Q: The site centres on a lysine that projects from a target helix, beside a hydrophobic patch. The target is a HEPN domain-containing protein from Verrucomicrobiota, and the design is a 78-residue minibinder.

Target: MFFAASDMEGIQTLAAKQMSYWMCQSKLAEALEKILKAELIRLGWLLEKTHDLQRLGGELQARGSDLAATVRPLCNALAEVYFSHRYPGFDLEEENWPELDGWVAQIAVLLTTVQGRLPPVVSE

Starting binder: SSEEERRLIQEASDLVYALSEYIEIKELFGGPVDPAFVEHRRRRIEEFEAAGIDSPELAELIRQARELLAILQRALQQ

Predicted starting complex, target first:
């Protein structure tokens, strides 16, 4: 199953309507993971089975990527999406649409940036 | 041994995952297939085959890995 530009458009549409906050957050974490892995692969990383965004951000920094400073706050913010762990108190987190809107904007730019670094597949 | 078999099965499962995800990322972002990645994974498959463990589960994982590797090998030839 492809994460495609239409998936990003779907997230943007839901965010504009302030709908499905946790689904949007989950989809943004997935998008960031794929973007990080694509950039790491470009840098010679021998792909590792992981959903750990903080680990992936660290790998990107260790390899000297110019994207590291941009991705690290996103990795920290979205790190818990893949884990069921919660802070004490089940309803600690509230929906924060301005924050999510910021993530959408940054991840959309990152997607375009990384896609532009990889030469396009030869046309069919 | 049973412990060695379980370890090899886990490692072969991780290999299938790595090949599958690499293909997905290449389909999503494009770019050339890295010959070093392909060679690394080919050698890993050969190591599993050389271990000589008679395990139907391990054999199935090796088969899946070879199918996925073949996709990448064909892409390298283009």
């Amino acid at each position: 199953m492809f994460f495609a530009a239409s998936d990003m458009e779907g997230i943007q549409t839901l965010a504009a309507k302030q709908m499905s906050y946790w689904m949007c957050q989950s989809k943004l974490a997935e998008a960031l993971e794929k973007i990080l892995k694509a950039e790491l692969i470009r840098l010679g990383w021998l792909l590792e089975k992981t959903h750990d965004l903080q680990r992936l951000g660290g790998e990107l920094q260790a390899r000297g990527s110019d994207l590291a400073a941009t991705v690290r706050p996103l990795c920290n913010a979205l790190a818990e999406v893949y884990f069921s762990h919660r802070y004490p108190g089940f309803d600690l987190e509230e929906e924060n649409w301005p924050e999510l809107d910021g993530w959408v904007a940054q991840i959309a730019v990152l997607l375009t940036t990384v896609q532009g670094r990889l030469p396009p597949v030869v046309s069919e | 041994s049973s412990e060695e078999e379980r370890r090899l099965i886990q490692e072969a499962s991780d290999l299938v995952y790595a090949l599958s995800e690499y293909i997905e990322i290449k389909e999503l972002f494009g770019g050339p297939v890295d010959p070093a990645f392909v060679e690394h994974r080919r050698r890993r498959i050969e190591e599993f085959e050389a271990a000589g463990i008679d395990s139907p589960e391990l054999a199935e994982l090796i088969r899946q890995a070879r199918e996925l590797l073949a996709i990448l090998q064909r892409a390298l030839q283009q």

How do they meet?

A: The binder's first helix lies across that lysine, target Lys34, while its second helix reaches target Leu46 and Leu47. All structures and outcomes here are computed, with each change judged from a predicted interface rather than measured. Each round makes substitutions in the parent sequence, the best binder so far.

Q: Should I expect Glu24Gln with Phe29Glu to boost binding?

A: No, expect a steep predicted decline. Binder Glu24 forms a salt bridge with target Lys34, and binder Phe29 nestles among target Ile35, Ala38, Leu111, Val114 and Leu118. The variant cannot be placed reliably, plausibly because it removes that bridge and puts a charge in a greasy pocket.

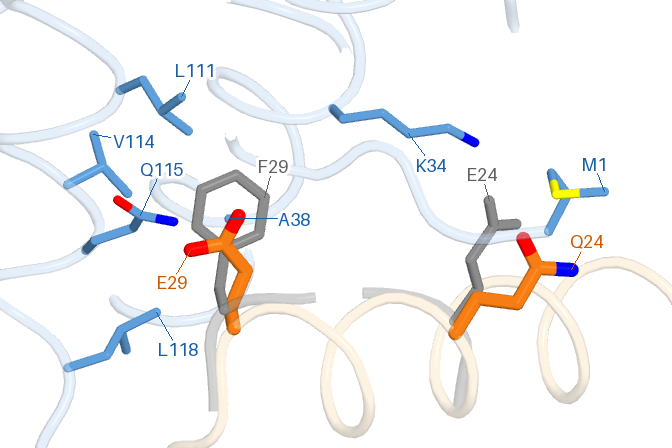
Phe29Glu and Glu24Gln overlaid on the parent's pose near target Lys34 and Leu111, with old side chains gray, new ones orange and target residues blue. Dashes in these pictures mark polar contacts in a single prediction; a bond that most other predictions lack is treated as absent in the text.

Q: How would you categorise Glu27Val, Phe29Tyr and Pro32Met together?

A: Strongly affinity-reducing in the prediction, with no dependable pose. In the parent, binder Glu27 grazes target Phe2 and binder Pro32 rests on target Pro119. Tyrosine's hydroxyl may suit the pocket poorly, though the other changes could contribute.

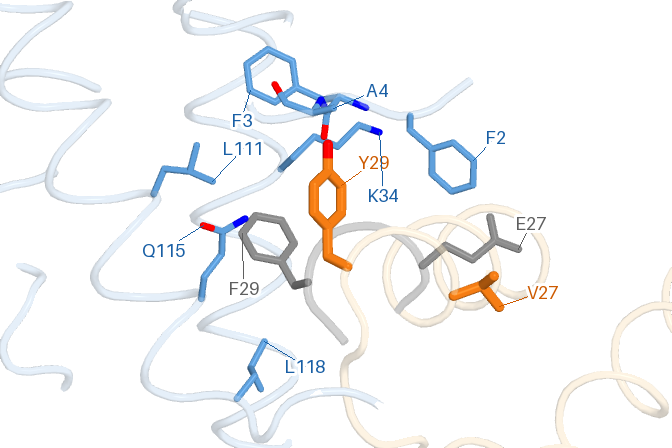
Phe29Tyr and Glu27Val overlaid on the parent's pose, near target Phe2, Phe3 and Leu111.

Q: Do Leu28Glu, Asp34Asn and Phe37Tyr make this a weaker binder?

A: No, a stronger one is predicted, and it becomes the parent sequence. Binder Leu28 simply leans on target Phe3. Glutamate keeps that contact, hydrogen-bonds to the backbone of target Ala4 and Ala5, and pairs with target Lys34, which binder Glu21 and Glu24 release. Binder Asn34 brushes target Leu46, and binder Tyr37 touches it as phenylalanine did. Glu28's polar network is the likeliest explanation, but it is not isolated.

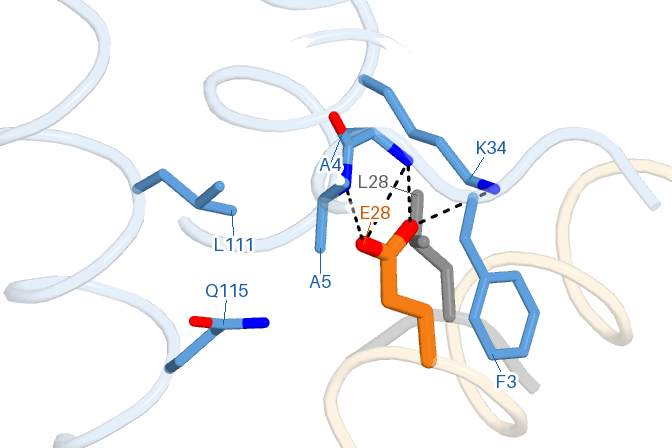
Leu28Glu beside target Phe3, Ala4, Ala5 and Lys34.

Q: Does the design bind better with Ile25Trp, Glu28Met and Phe29Met?

A: No, far worse by prediction, and its position becomes uncertain. Binder Ile25 fits against target Lys34, Lys37, Ala38 and Ile41, where tryptophan may be too bulky. The methionines also remove the binder's Glu28 charge and Phe29 ring.

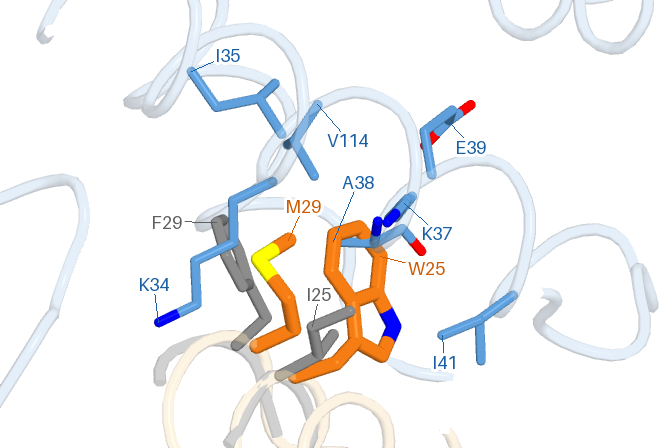
Phe29Met and Ile25Trp overlaid on the parent's pose, near target Lys37, Ala38 and Ile41.

Q: Could Glu21Met with Tyr22Met weaken the interaction?

A: Yes, it likely weakens it greatly, and no trustworthy arrangement emerges. Binder Glu21 pairs with target Lys37, and binder Tyr22 covers target Ile41 and Leu47. Methionine would relieve the like-charge approach to target Glu33, but losing the salt bridge and ring may cost more.

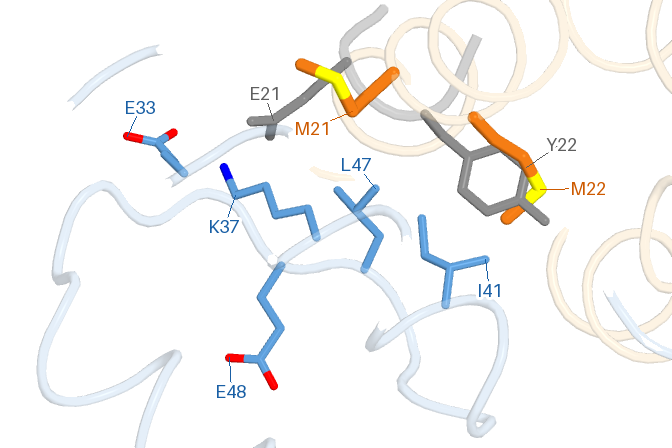
Glu21Met and Tyr22Met near target Glu33, Lys37, Ile41 and Leu47.

Q: Should I expect a boost from Ala18Val with Tyr22Leu?

A: Yes, a boost is likely, and this becomes the parent sequence. Binder Ala18 hardly reaches target Leu47, whereas valine sits against target Glu48 and Lys49. Binder Leu22 keeps target Leu47 but lets go of Ile41, and binder Tyr37 gains a hydrogen bond to the target's Leu47 backbone. Valine's extra bulk plausibly fills a gap along this loop.

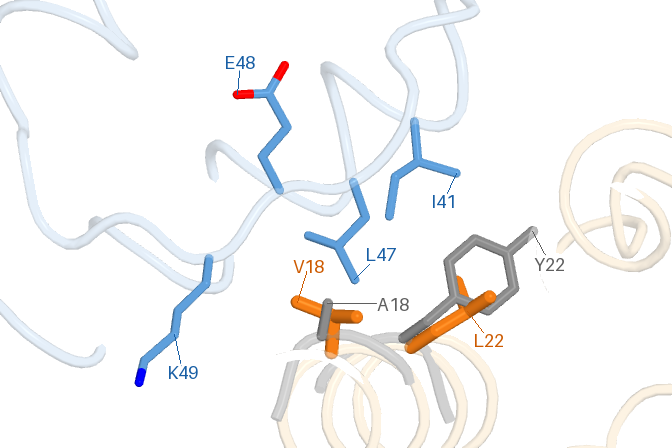
Tyr22Leu and Ala18Val near target Ile41, Leu47, Glu48 and Lys49.

Q: Which category fits Lys26Ser with Glu28Leu?

A: Affinity-reducing, by a wide predicted margin. Serine loses only a faint touch on target Val121. Leucine stays beside target Ala4 and Ala5 but cannot hydrogen-bond to them or pair with target Lys34. Binder Glu21 picks up that lysine, apparently without compensating.

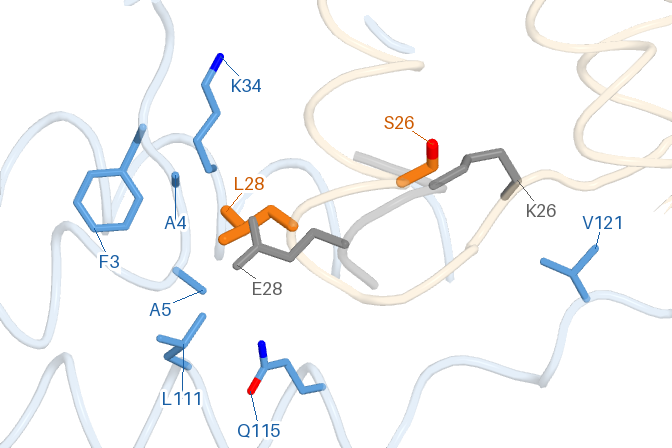
Glu28Leu and Lys26Ser near target Ala4, Ala5, Lys34 and Val121.

Q: Do Glu27Met and Phe29Ile make it a weaker binder?

A: Yes, much weaker in the model, which finds no convincing placement. Binder Glu27 lies against target Phe3 in the parent. Isoleucine keeps position 29 hydrophobic, but its shorter, branched shape may not fill the pocket.

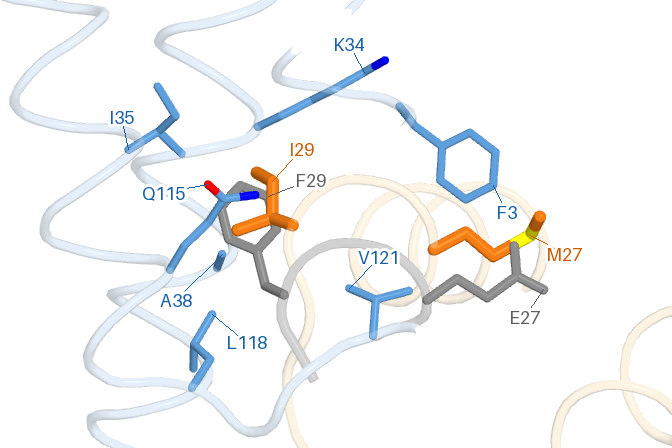
Phe29Ile and Glu27Met near target Phe3, Ile35 and Ala38.

Q: Is binding better with Glu28Ile and Phe29Trp?

A: No, it is predicted to be much worse, with the pose unresolved. Isoleucine cannot make glutamate's polar links, and tryptophan may overfill the space between target Ile35 and Leu111.

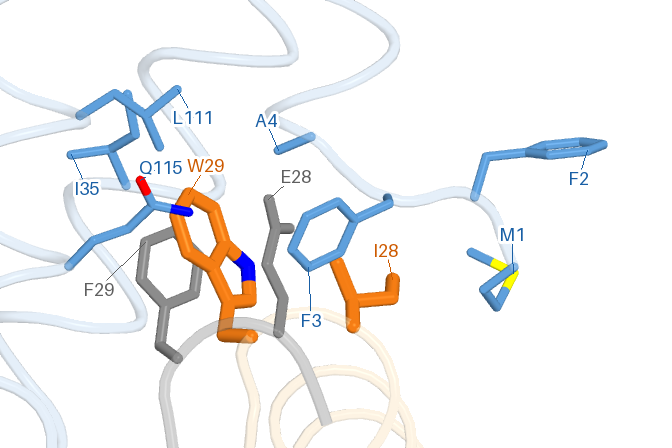
Phe29Trp and Glu28Ile near target Phe3, Ile35 and Leu111.

Q: Could Glu21Gln with Glu28Lys weaken the interaction?

A: Yes, a severe weakening is likely, and the binder has no assured position. The parent's glutamates pair with target Lys37 and Lys34. Neutralising one and reversing the other removes those attractions and probably adds repulsion.

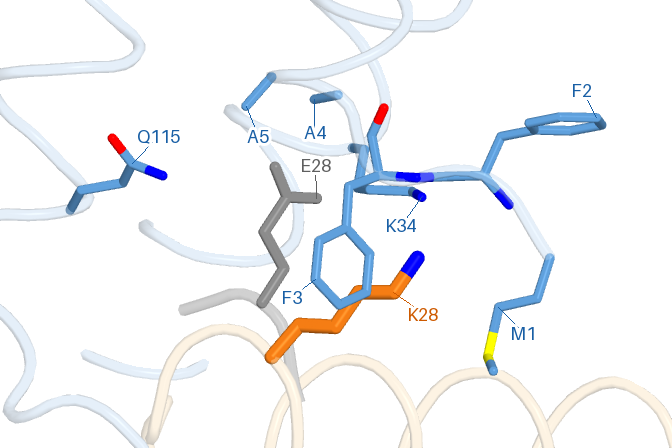
Glu28Lys overlaid on the parent's pose, near target Ala4, Ala5 and Lys34.

Q: Should I expect Ile25Ser with Phe29Leu to improve binding?

A: No, expect a large drop, with no settled complex predicted. Both parent side chains meet target Ala38 and its neighbours, so shrinking them presumably leaves the hydrophobic centre underfilled.

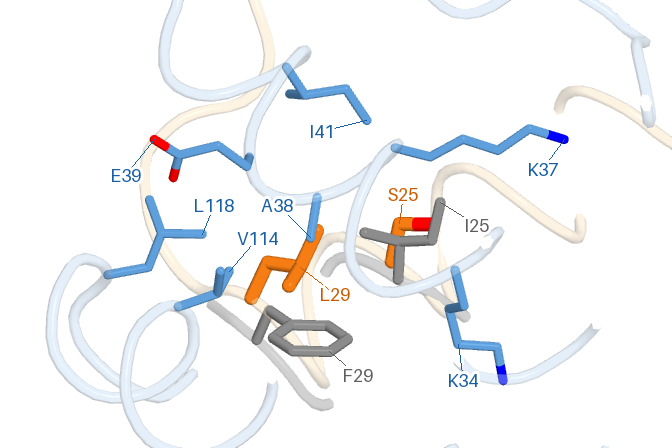
Phe29Leu and Ile25Ser overlaid on the parent's pose, near target Ala38, Ile41 and Val114.

Q: How do you categorise Gln10Met, Glu27Asp and Glu28Met?

A: As sharply affinity-reducing in the model. Binder Met10 loses a marginal contact with target Lys49, and the shorter binder Asp27 leaves target Phe3. Binder Met28 touches target Phe3 and Lys34 without glutamate's hydrogen bonds or salt bridge, suggesting that nonpolar contact is a poor replacement.

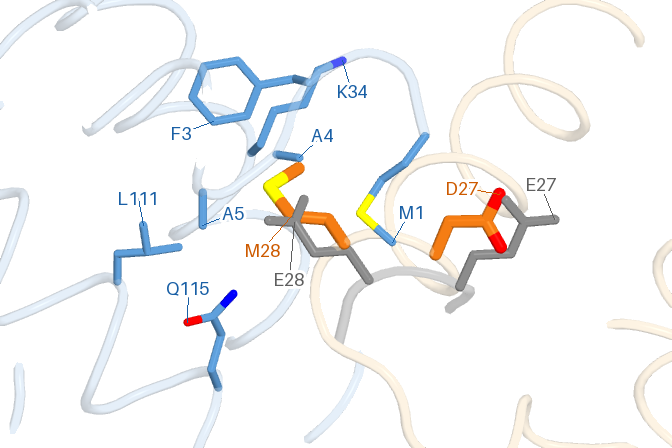
Glu28Met and Glu27Asp near target Met1, Phe3 and Lys34.

Q: Do Glu27Phe and Glu28Leu make the binder weaker?

A: Yes, far weaker by prediction. Both glutamates adjoin target Phe3, which might seem to invite hydrophobic partners, yet the variant has no reliable pose. Losing the links to the target's backbone and Lys34 may be why.

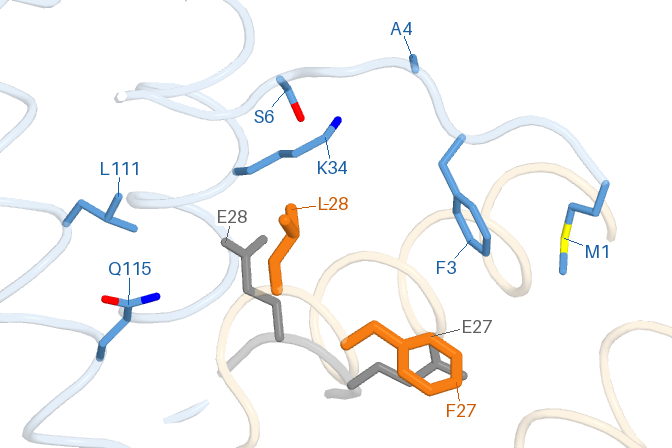
Glu28Leu and Glu27Phe near target Phe3, Ala4 and Lys34.

Q: Does it bind better with Glu27Phe and Glu28Gln?

A: No, the computed result is far worse. Binder Phe27 contacts target Phe3 and Val121. Binder Gln28 keeps the hydrogen bond to target Ala4 but loses Ala5 and the Lys34 salt bridge. Glutamine is nearly glutamate's shape, so charge seems important, although Phe27 may share the blame.

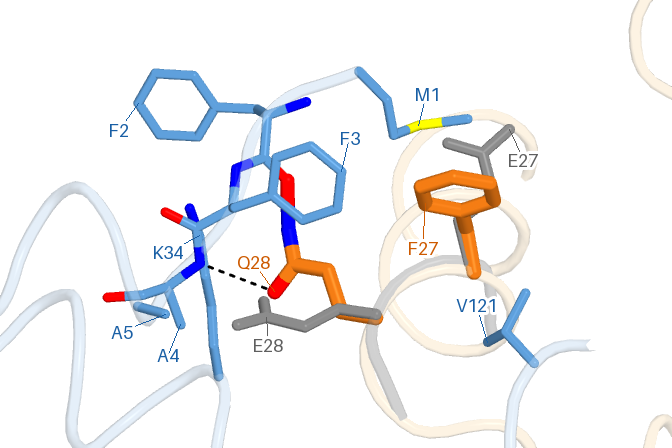
Glu28Gln and Glu27Phe near target Phe3, Ala4, Lys34 and Val121.

Q: Could Ile25Val with Glu28Met weaken the interaction?

A: Yes, a major loss is expected, and the placement is doubtful. Valine trims the side chain facing target Ala38 and Ile41, but its effect cannot be separated from the loss of binder Glu28's polar contacts.

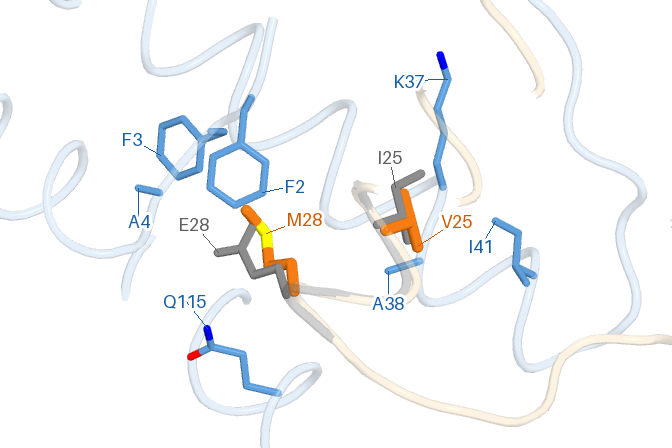
Glu28Met and Ile25Val near target Ala4, Ala38 and Ile41.

Q: Should I expect a gain from Phe29Leu with Gly31Met?

A: No, a steep decline is predicted, without a credible pose. Leucine offers the pocket less surface. Binder Gly31 makes a backbone hydrogen bond with target Pro119, and methionine may disfavor the loop shape that allows it.

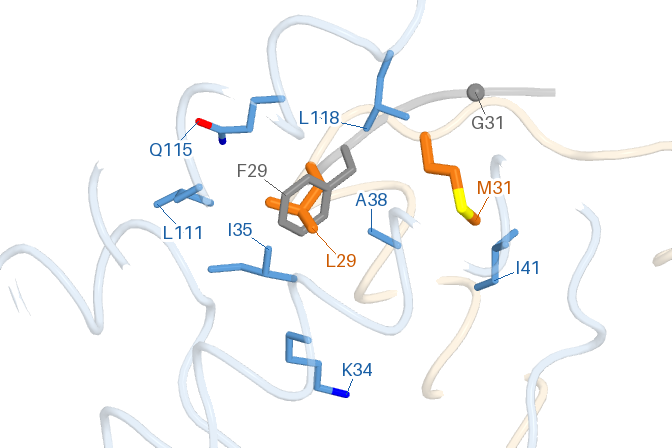
Phe29Leu and Gly31Met near target Ile35, Ala38 and Leu118.

Q: How would you categorise Leu15Ala with Leu22Tyr?

A: Affinity-enhancing by prediction, so this becomes the parent sequence. Binder position 15 has no lasting target contact either way. The restored tyrosine spans target Ile41 and Leu47, where leucine reaches only Leu47. Binder Val18 also gains target Leu47 as binder Ile25 leaves it, and binder Pro32 regains target Pro119. The ring's reach probably helps, though an indirect effect of alanine is possible.

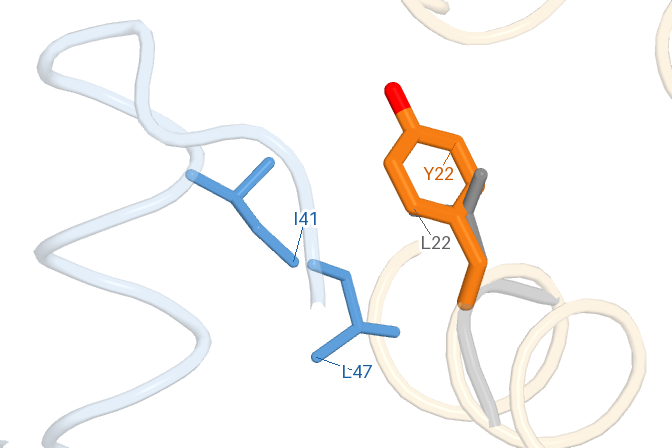
Leu22Tyr beside target Ile41 and Leu47.

Q: Do Lys26Gly, Glu27Leu and Glu28Lys make it a weaker binder?

A: Yes, the modelled binding is much weaker. The pose shifts, and none of the new residues holds a steady target contact, so the links to the target's N-terminus and Lys34 disappear. Lysine may be repelled by target Lys34, and glycine may loosen the binder's helix.

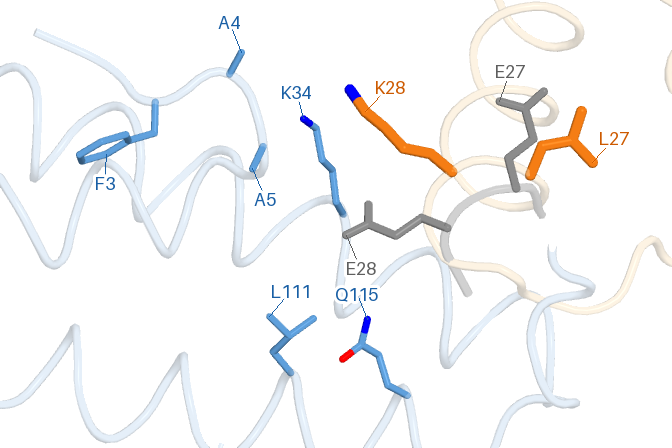
Glu28Lys and Glu27Leu near target Phe3, Ala4 and Lys34.

Q: Does it bind better with Glu28Leu and Phe29Leu?

A: No, far worse in the prediction. Binder Leu28 trades the polar network for a contact with target Gln115. Binder Leu29 retains only target Ala38, losing Ile35, Leu111, Val114 and Gln115, which suggests it cannot fill the pocket.

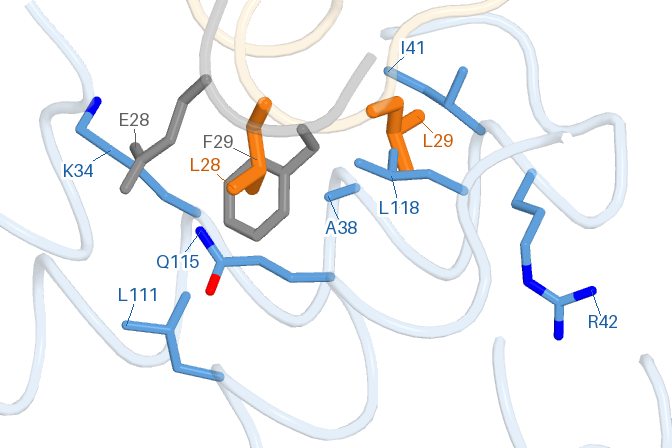
Phe29Leu and Glu28Leu near target Ala38, Leu111 and Gln115.

Q: Which design comes out best overall?

A: The one carrying Leu15Ala, Ala18Val, Leu28Glu, Asp34Asn and Phe37Tyr, with position 22 back at tyrosine. It is predicted to bind far better than the start, with a confidently modelled interface.

Final binder: SSEEERRLIQEASDAVYVLSEYIEIKEEFGGPVNPAYVEHRRRRIEEFEAAGIDSPELAELIRQARELLAILQRALQQ

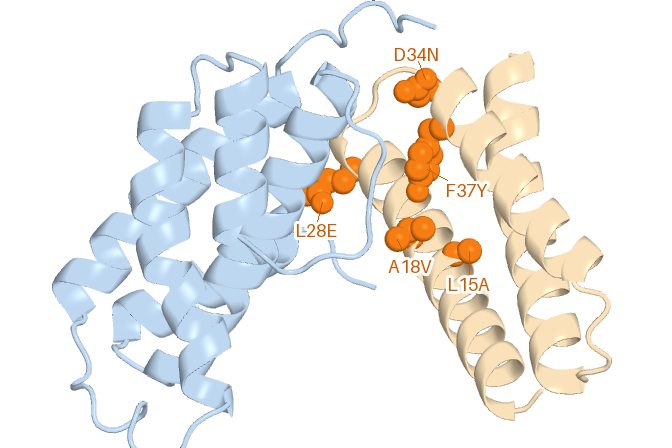
The final complex, with the target pale blue, the binder pale orange and side chains that differ from the start as orange spheres.

Q: What does this target want from a binder?

A: The predictions favor a helix with a hydrophobic centre flanked by acids. Binder Phe29 fills the pocket around target Ile35, Ala38, Leu111 and Val114, with binder Ile25 alongside. Binder Glu28 ties target Lys34 to the backbone of target Ala4 and Ala5. Binder Asp14, Glu21 and Glu24 pair with target Lys49, Lys37 and Lys34, respectively. Along target Ile41 and the following loop, the favored binder residues are a compact hydrophobic Val18, an aromatic Tyr22 and a hydrogen-bonding Tyr37.

The predictions discourage neutral or positive residues at binder position 28, resizing Ile25, and replacing Phe29, even with another aromatic. Every round changes several residues at once, so each individual preference remains an inference.